Side-chain changes in a nanobody designed against KorA

The target was the bacterial protein KorA: MTTVNSNDLHVAKTGDEKSEKSEKKRLTNEVFARVTRSLNVGKQTLDIAYGVLVEGRPQKYFVETLDISRGAVSQAVNRVWDAYKQEVPDGFVRIEVVLPERQAFIVKKWADEAKRKQEE

Starting nanobody, numbered sequentially along the chain: EVQLVESGGGVVQPGGSLRLSCAASGFTLGSYDMYWYRQAAGIERELIASIDSDGSPWYVDSVKGRFTISRDNSENTMYLQMNSLRAEDTGLYYCARDKSDDPDDDDTDPYWGQGTLVTVSS

Modelled complex:
């Protein structure tokens, strides 16, 4: 590597820091169908979320075509996205408990082992 | 200060091609989602294409397959390559950038350029 990679220096170094909130929320059609199968949301929410998450439409497309607020579009997308982020595999449950430290250590070991097995 | 300047419009025959440019100043274009709109006479502006900060494009169905959005980060410029032009593509073309990406911000008015006129004459 040369010390003066001036041609590409700013591209390699600056883009990542300025885009800290740049996690792209995208789902495949199959994942969307799975996530939304059990969601109790209306048709407009599904149409917005599908357009944004699956088809890659910018959120402003729906702000402008449906004449609704940016918050409403973001909320529709996030109802599906949050459900995706909270998915629990078949046979698993999510729990929140307060335990003595020794017992908490054991529960964490069980959770780690269960997670490892599901990756087989 | 954020400025956007469109260029490359003109008169073209149906089936012809044009390439529009959007020169940005006051910000790093490649760090933002960028948009192309068009406005025909008597009609509201229509969002027709976007390119996000990762470089992923999107197109409205009426231009998909005919128009290609791209950017050159070294020139801080976005492009719209328009092929197979039709009379219905006639209009004023604008590039745009949102002022805020905060969903709680109700200001939806983006930064606009002055527009560049495309006329597809039959």
């Amino acid at each position: 590597m040369t010390t003066v990679n001036s041609n590409d220096l700013h591209v390699a170094k600056t883009g990542d820091e300025k885009s800290e909130k740049s996690e792209k929320k995208r789902l495949t059609n199959e994942v969307f169908a799975r996530v939304t199968r059990s969601l109790n949301v209306g048709k407009q929410t599904l149409d917005i979320a599908y357009g944004v998450l699956v088809e890659g439409r910018p959120q402003k497309y729906f702000v402008e075509t449906l004449d609704i607020s940016r918050g409403a579009v973001s909320q529709a997308v996030n109802r599906v996205w949050d459900a995706y982020k909270q998915e629990v595999p078949d046979g698993f449950v999510r729990i929140e408990v307060v335990l003595p430290e020794r017992q908490a250590f054991i529960v964490k070991k069980w959770a780690d082992e269960a997670k490892r097995k599901q990756e087989e | 200060e954020v400025q956007l300047v469109e260029s490359g419009g003109g008169v073209v025959q149906p089936g012809g091609s044009l390439r529009l440019s959007c020169a940005a100043s006051g910000f790093t274009l490649g760090s933002y989602d960028m948009y192309w709109y068009r406005q025909a006479a008597g009609i509201e502006r229509e969002l027709i294409a976007s390119i996000d900060s990762d470089g992923s494009p999107w197109y409205v169905d009426s231009v998909k397959g005919r128009f290609t959005i791209s950017r050159d980060n070294s020139e801080n410029t976005m492009y719209l390559q328009m092929n197979s032009l039709r009379a219905e593509d006639t209009g004023l073309y604008y590039c745009a950038r949102d002022k805020s990406d905060d969903p709680d911000d109700d200001d939806t008015d983006p930064y606009w350029g002055q527009g560049t006129l495309v006329t597809v004459s039959s």

All structures and effects described here were predicted, and none was measured.

Design 1. S56T/D98N greatly reduced predicted binding relative to the starting nanobody, the first incumbent. Binder D98 in CDR3 had formed a salt bridge with target K60, whereas S56 in CDR2 had no stable contact. The variant could not be placed reliably. Asparagine keeps the size of aspartate without its charge, so loss of the ion pair was a plausible cause, although the changes were not separated.

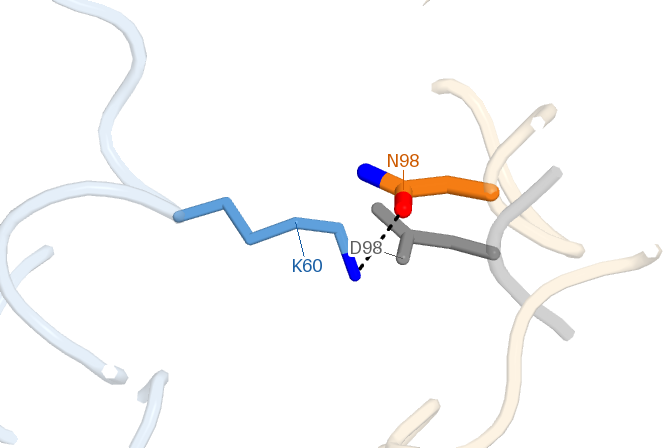
D98N is shown near target K60, with the old side chain in gray, the new one in orange and target residues in blue. Only one of the repeated predictions is pictured each time, with dashes for its possible hydrogen bonds; the discussion ignores those that don't recur across predictions.

Design 2. S100R/T108S came out far behind in the prediction. In CDR3, the backbone of S100 had hydrogen-bonded to target R70, which T108 only grazed. No dependable binding arrangement emerged. A bulky, positive arginine beside R70 may have caused crowding or repulsion.

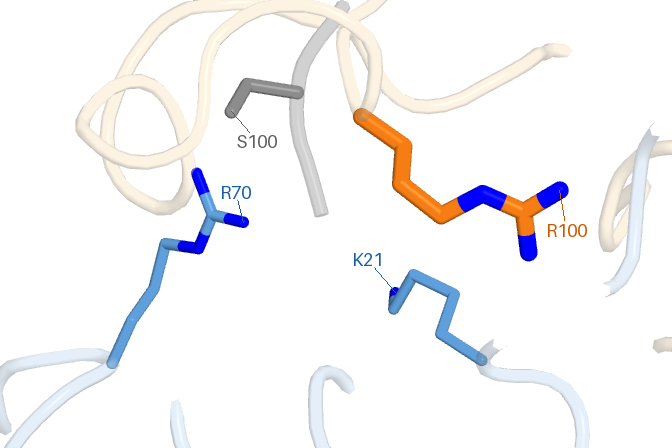
S100R is overlaid on the incumbent's pose near target K21 and R70.

Design 3. D105R/D107I was expected to reduce affinity sharply. Both CDR3 aspartates had hydrogen-bonded to target R70 through their backbones, and the variant's position was uncertain. Backbone bonds need no particular side chain, but removing two negative charges and adding a positive one could have reshaped the loop or weakened its attraction to the arginine.

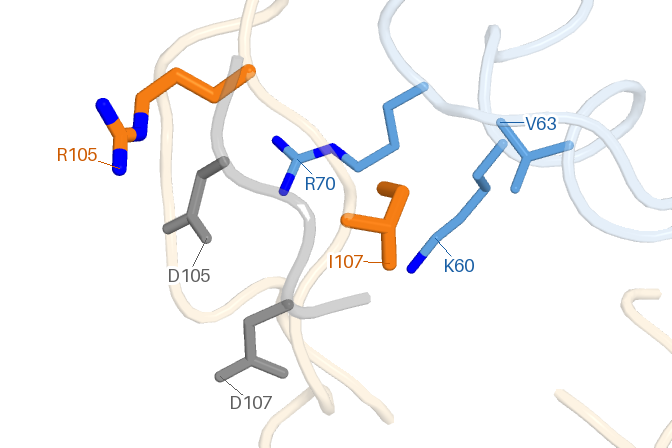
D105R/D107I is superimposed on the earlier pose with target K60, V63 and R70.

Design 4. With S31R, predicted binding was essentially unchanged, and the incumbent stayed. S31 in CDR1 had only brushed target K18. The arginine formed a salt bridge with target D16, rested against K18 and made a backbone hydrogen bond to it. These additional contacts brought no evident advantage.

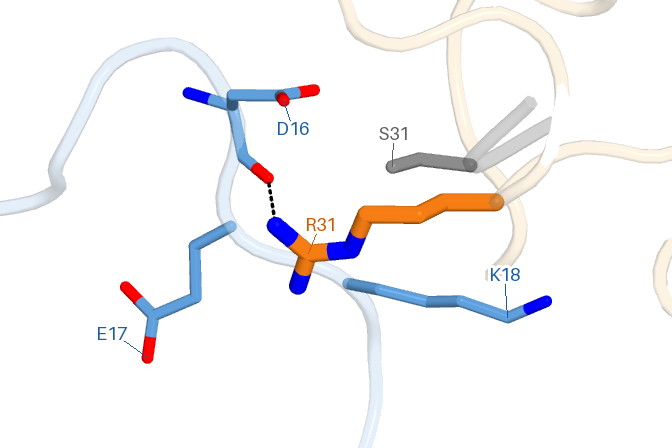
S31R is shown with target D16, E17 and K18.

Design 5. D52L/D54E was expected to hurt binding. In CDR2, D52 had formed a salt bridge with target K24, which D54 touched lightly. Leucine cannot form that ion pair, but with no trustworthy model of the complex, the contribution of each change remained unclear.

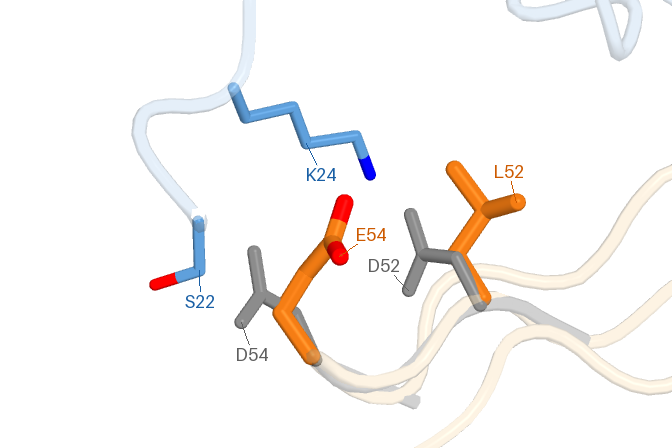
D52L/D54E is overlaid on the incumbent's pose beside target S22 and K24.

Design 6. S31D/Y32N/S56N/P57A came out about level in the prediction and was not kept. Among these CDR1 and CDR2 residues, only S31 had reached the target, marginally at K18, and no replacement made a lasting contact. The binder shifted and lost the backbone hydrogen bond from D107 to target R70, suggesting that this bond was dispensable.

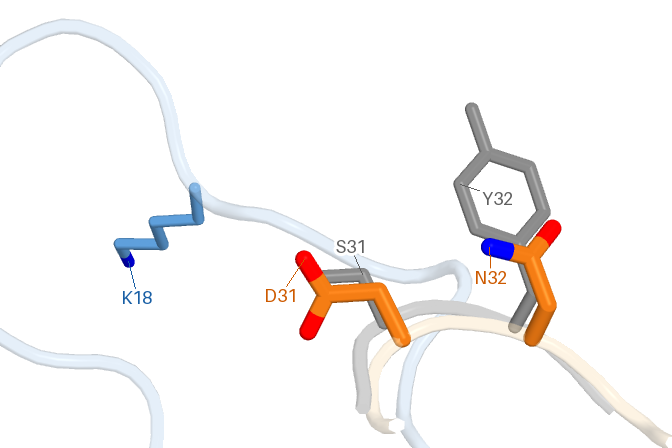
S31D/Y32N is shown near target K18.

Design 7. Predicted binding was much reduced by P103Y/D107W. Binder P103 had lain against target S74 and shared a backbone-to-backbone hydrogen bond with G71, while the D107 backbone bonded to target R70. The variant had no reliable placement. Exchanging a rigid proline and an aspartate for two large aromatic residues may have disturbed the shape of CDR3.

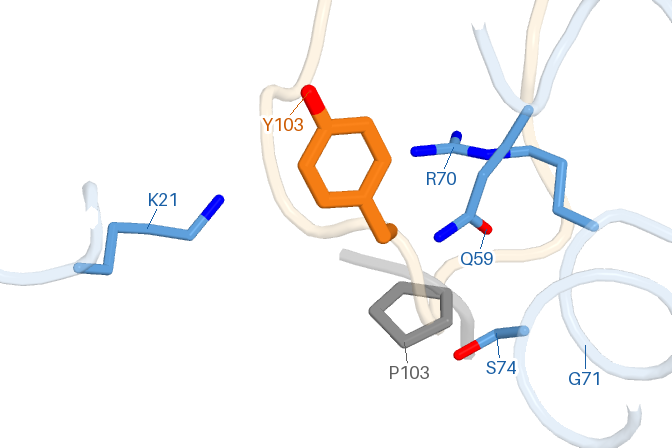
P103Y is superimposed on the earlier pose with target K21, Q59, R70, G71 and S74.

Design 8. S50R came out behind in the prediction. The small CDR2 serine had made only glancing contact with target P58, and the arginine variant could not be positioned with confidence. The site may have lacked room for a long, charged side chain.

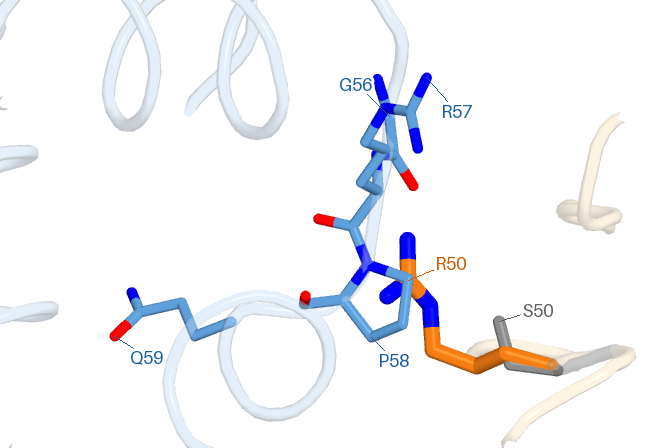
S50R is overlaid on the incumbent's pose near target G56, R57, P58 and Q59.

Design 9. S31Y/D98Q was expected to hurt binding severely. Binder S31 had grazed target K18, and D98 had paired with target K60; the new contacts could not be established. Because position 31 had tolerated arginine and aspartate, suspicion again fell on neutralizing D98, though an effect of the tyrosine was not excluded.

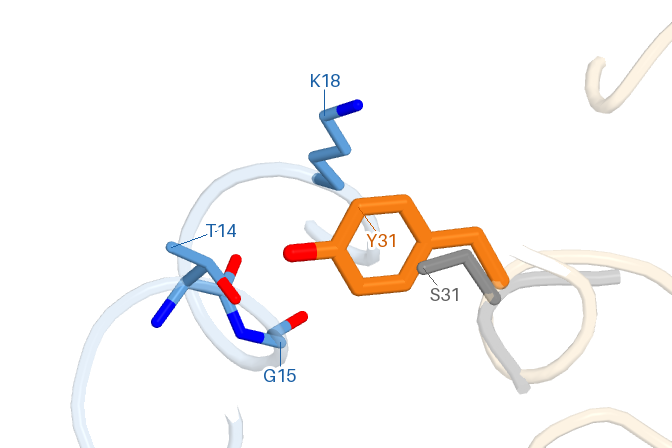
S31Y is superimposed on the earlier pose beside target T14, G15 and K18.

Design 10. D52N/P57T/D104Y/P110L reduced predicted binding by a wide margin. Only D52 had held a stable contact, its salt bridge with target K24, and no convincing complex was obtained. Losing that charge or altering the loops by replacing two prolines could each have contributed.

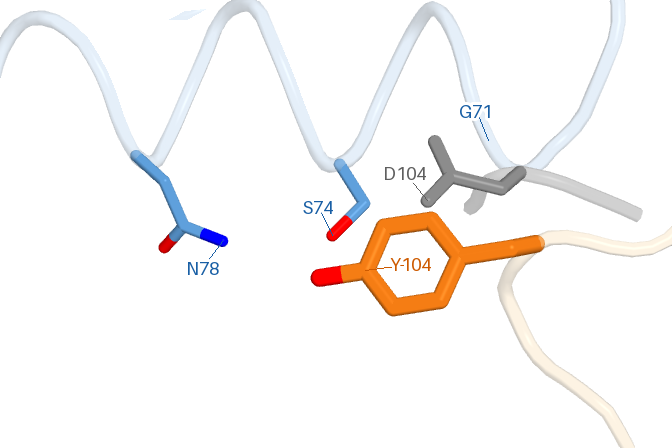
D104Y is shown with target G71, S74 and N78.

Design 11. P110S improved predicted binding and became the incumbent. The CDR3 proline had made no persistent contact, whereas serine hydrogen-bonded to target K60. As the binder shifted, its framework Y37 also bonded to K60, D98 packed against that lysine, and D101 bonded to the backbone of target S19. A small polar residue appeared to suit the rim of the lysine's binding site, perhaps also by relaxing the loop.

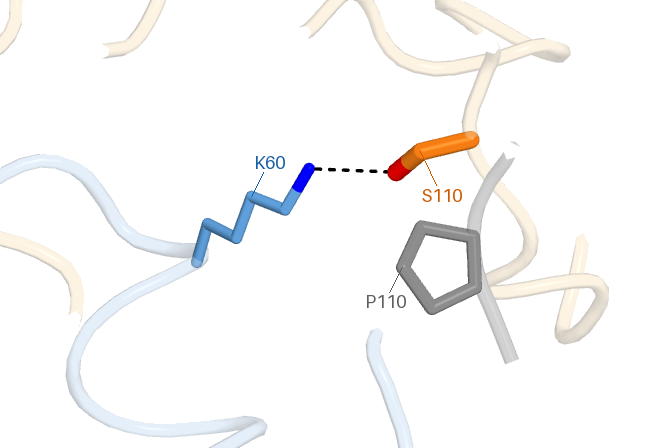
P110S is shown beside target K60.

Design 12. D52P/S53T/D98S/D101K fell far behind the new incumbent in the prediction. Binder D52 and D98 had formed salt bridges with target K24 and K60, respectively. D101 had hydrogen-bonded to target S19, and S53 had skimmed target K18 and K21. The variant's placement was unresolved. Removing three acidic groups and adding a lysine probably suited this lysine-rich surface poorly.

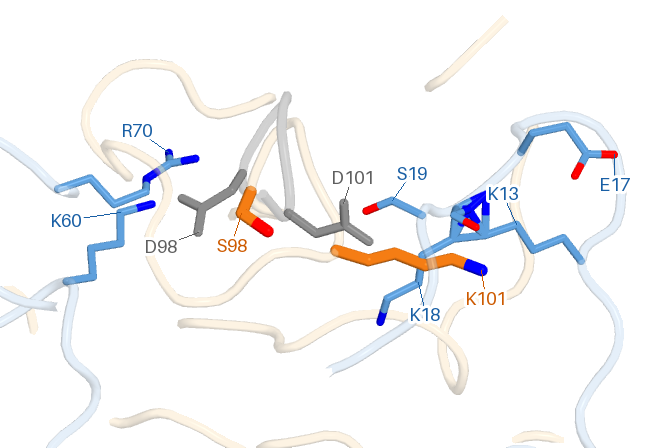
D98S/D101K is overlaid on the incumbent's pose with target K13, E17, K18, S19, K60 and R70.

Design 13. D52Y/D102W was expected to enhance affinity and was carried forward with P110S. At position 52, the salt bridge to target K24 gave way to packing against K24 and P58 and a hydrogen bond to the target G56 backbone. At position 102, a backbone bond to target R70 gave way to tryptophan packing across Q59, K60, V63 and R70. Aromatic rings can cover both valine and the hydrocarbon stems of lysine and arginine, which may explain the gain. The binder shifted, adding a hydrogen bond from D54 to the K24 backbone, a salt bridge from D98 to R70 and a hydrogen bond from S100 to R70. Among the contacts lost was that of binder W58 with target Y61.

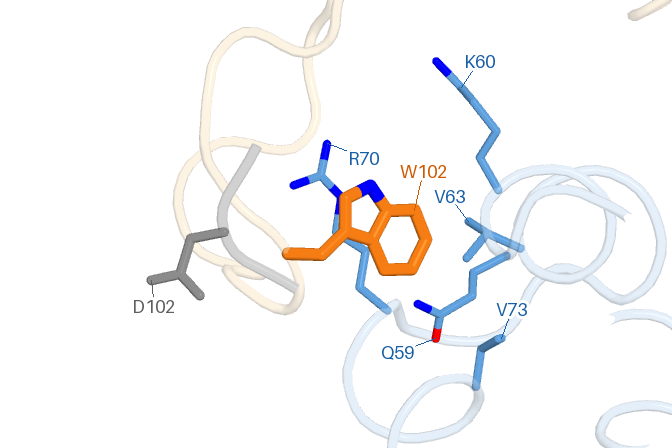
D102W is shown with target Q59, K60, V63, R70 and V73.

Design 14. S31R/Y32R/S53R/D106N came out ahead in the prediction, and all four changes entered the incumbent. R32 lay against target D16, which the tyrosine had only brushed. R31 grazed target E17 instead of K21, R53 traded packing against target K21 for a light touch on S22, and position 106 still had no stable partner. Binder S50 and W58 gained packing against target P58 and Y61, respectively, while Y52 lost its G56 and P58 contacts. Positive charge near the target's acidic D16 and E17 may have helped, but no single change could be credited.

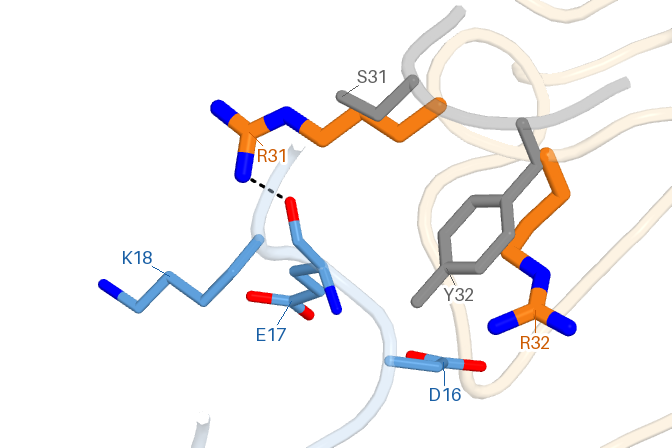
S31R/Y32R is shown near target D16, E17 and K18.

Design 15. The reversion Y52D greatly reduced predicted binding. Aspartate restored the salt bridge with target K24 in place of tyrosine packing, but binder D54 lost its contact with target E23 and its hydrogen bond to the K24 backbone. This isolated change suggested that the ring was worth more than the ion pair, possibly because it also positioned the neighboring part of CDR2.

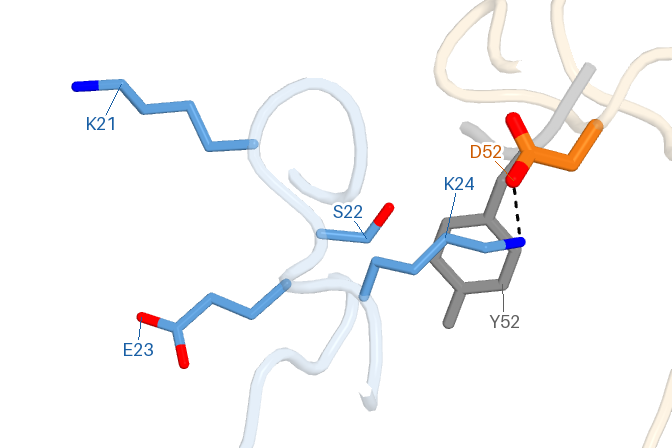
Y52D is shown with target K21, S22, E23 and K24.

Design 16. R32Y/Y52D was expected to reduce affinity. Position 32 lost its contact with target D16, and D52 again paired with target K24. The binder shifted, giving up the same D54 contacts and the packing of S50 against target P58. The setback was smaller than with Y52D alone, which the contacts did not explain and which left the value of R32 uncertain.

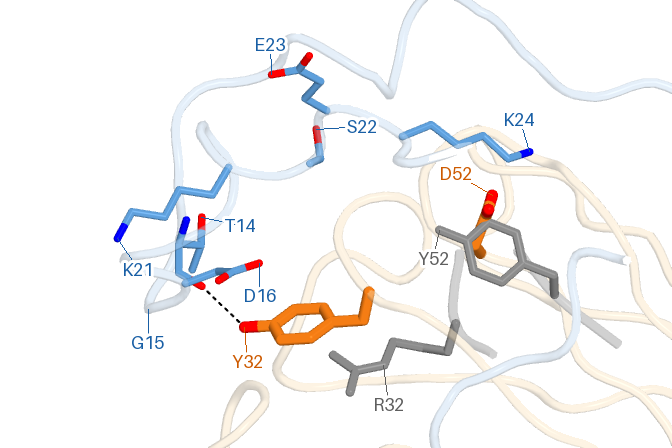
R32Y/Y52D is shown with target residues including D16, E23 and K24.

Design 17. Predicted binding was reduced by D104S. The aspartate's backbone had hydrogen-bonded to target R70, whereas serine had no consistent partner. Binder D101 and D107 gained backbone bonds to R70, but P103 lost its packing there, and D105 lost its contact with target S69 and its bond to the R70 backbone. D104 may therefore have helped organize CDR3 around the arginine.

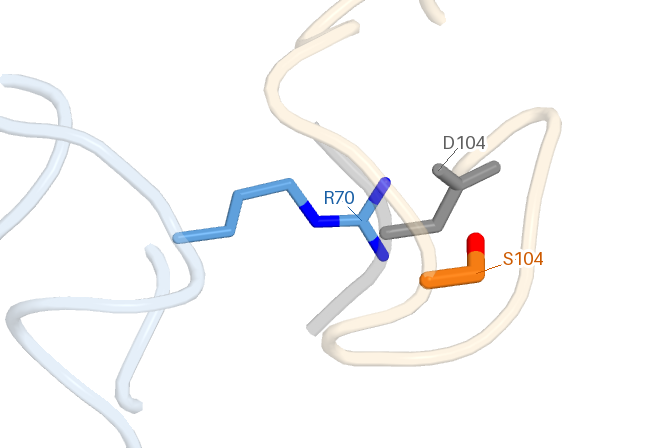
D104S is shown beside target R70.

Design 18. R31E/W102D came out far behind in the prediction. E31 lost the marginal contact with target E17, and D102 offered only a backbone bond to target R70 in place of the tryptophan's broad packing. Binder D98, S100 and P103 also lost interactions with R70. New contacts from Y37 to target K60 and from D107 to R70 did not compensate. Removal of the tryptophan was the likelier cause, given the earlier tolerance at position 31, but it was not tested alone.

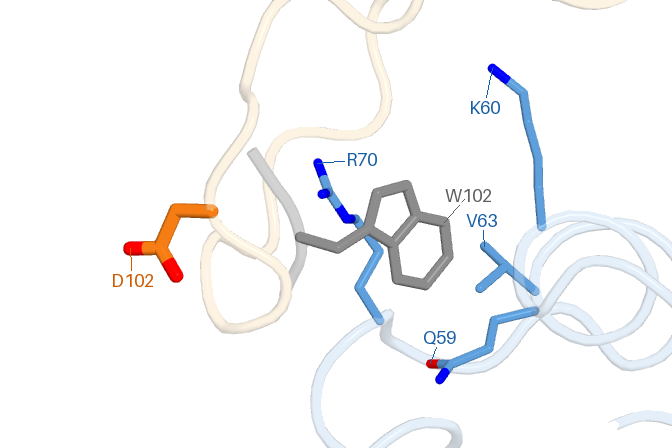
W102D is shown with target Q59, K60, V63 and R70.

Design 14 was the best overall, carrying S31R/Y32R/D52Y/S53R/D102W/D106N/P110S. Its predicted binding was greatly improved over the start, and its interface was modelled with moderate confidence.

Final sequence: EVQLVESGGGVVQPGGSLRLSCAASGFTLGRRDMYWYRQAAGIERELIASIYRDGSPWYVDSVKGRFTISRDNSENTMYLQMNSLRAEDTGLYYCARDKSDWPDDNDTDSYWGQGTLVTVSS

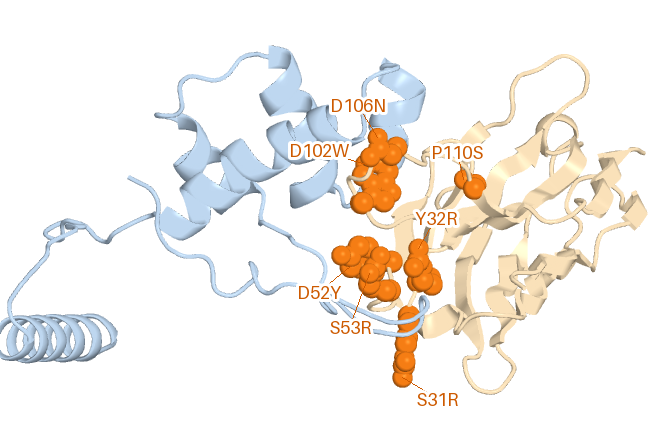
The final complex is shown with the target in pale blue, the binder in pale orange and side chains that differ from the start as orange spheres.

The predictions favored a binder that surrounded target K60 and R70 with both polar and aromatic groups. In CDR3, acidic D98 paired with both, the small hydroxyl side chains of S110 and S100 bonded to K60 and R70, respectively, and W102 covered the patch extending to target Q59 and V63. Binder P103, D104 and D105 fitted around R70. In CDR2, tyrosine was preferred to aspartate at position 52 against target K24, with D54 bonding to the target backbone. Binder Y35, L47 and W58 supplied packing around target P58 and Y61, and Y37 bonded to K60 and E64, although none of these four was varied.

The predictions disfavored arginine at binder position 50 and serine at 104. They also went against combinations that neutralized D98, removed P103 or W102, or put positive charge at 100, 101 or 105. Arginines were accommodated instead at the lightly engaged positions 31, 32 and 53, but an added salt bridge did not by itself ensure better predicted binding.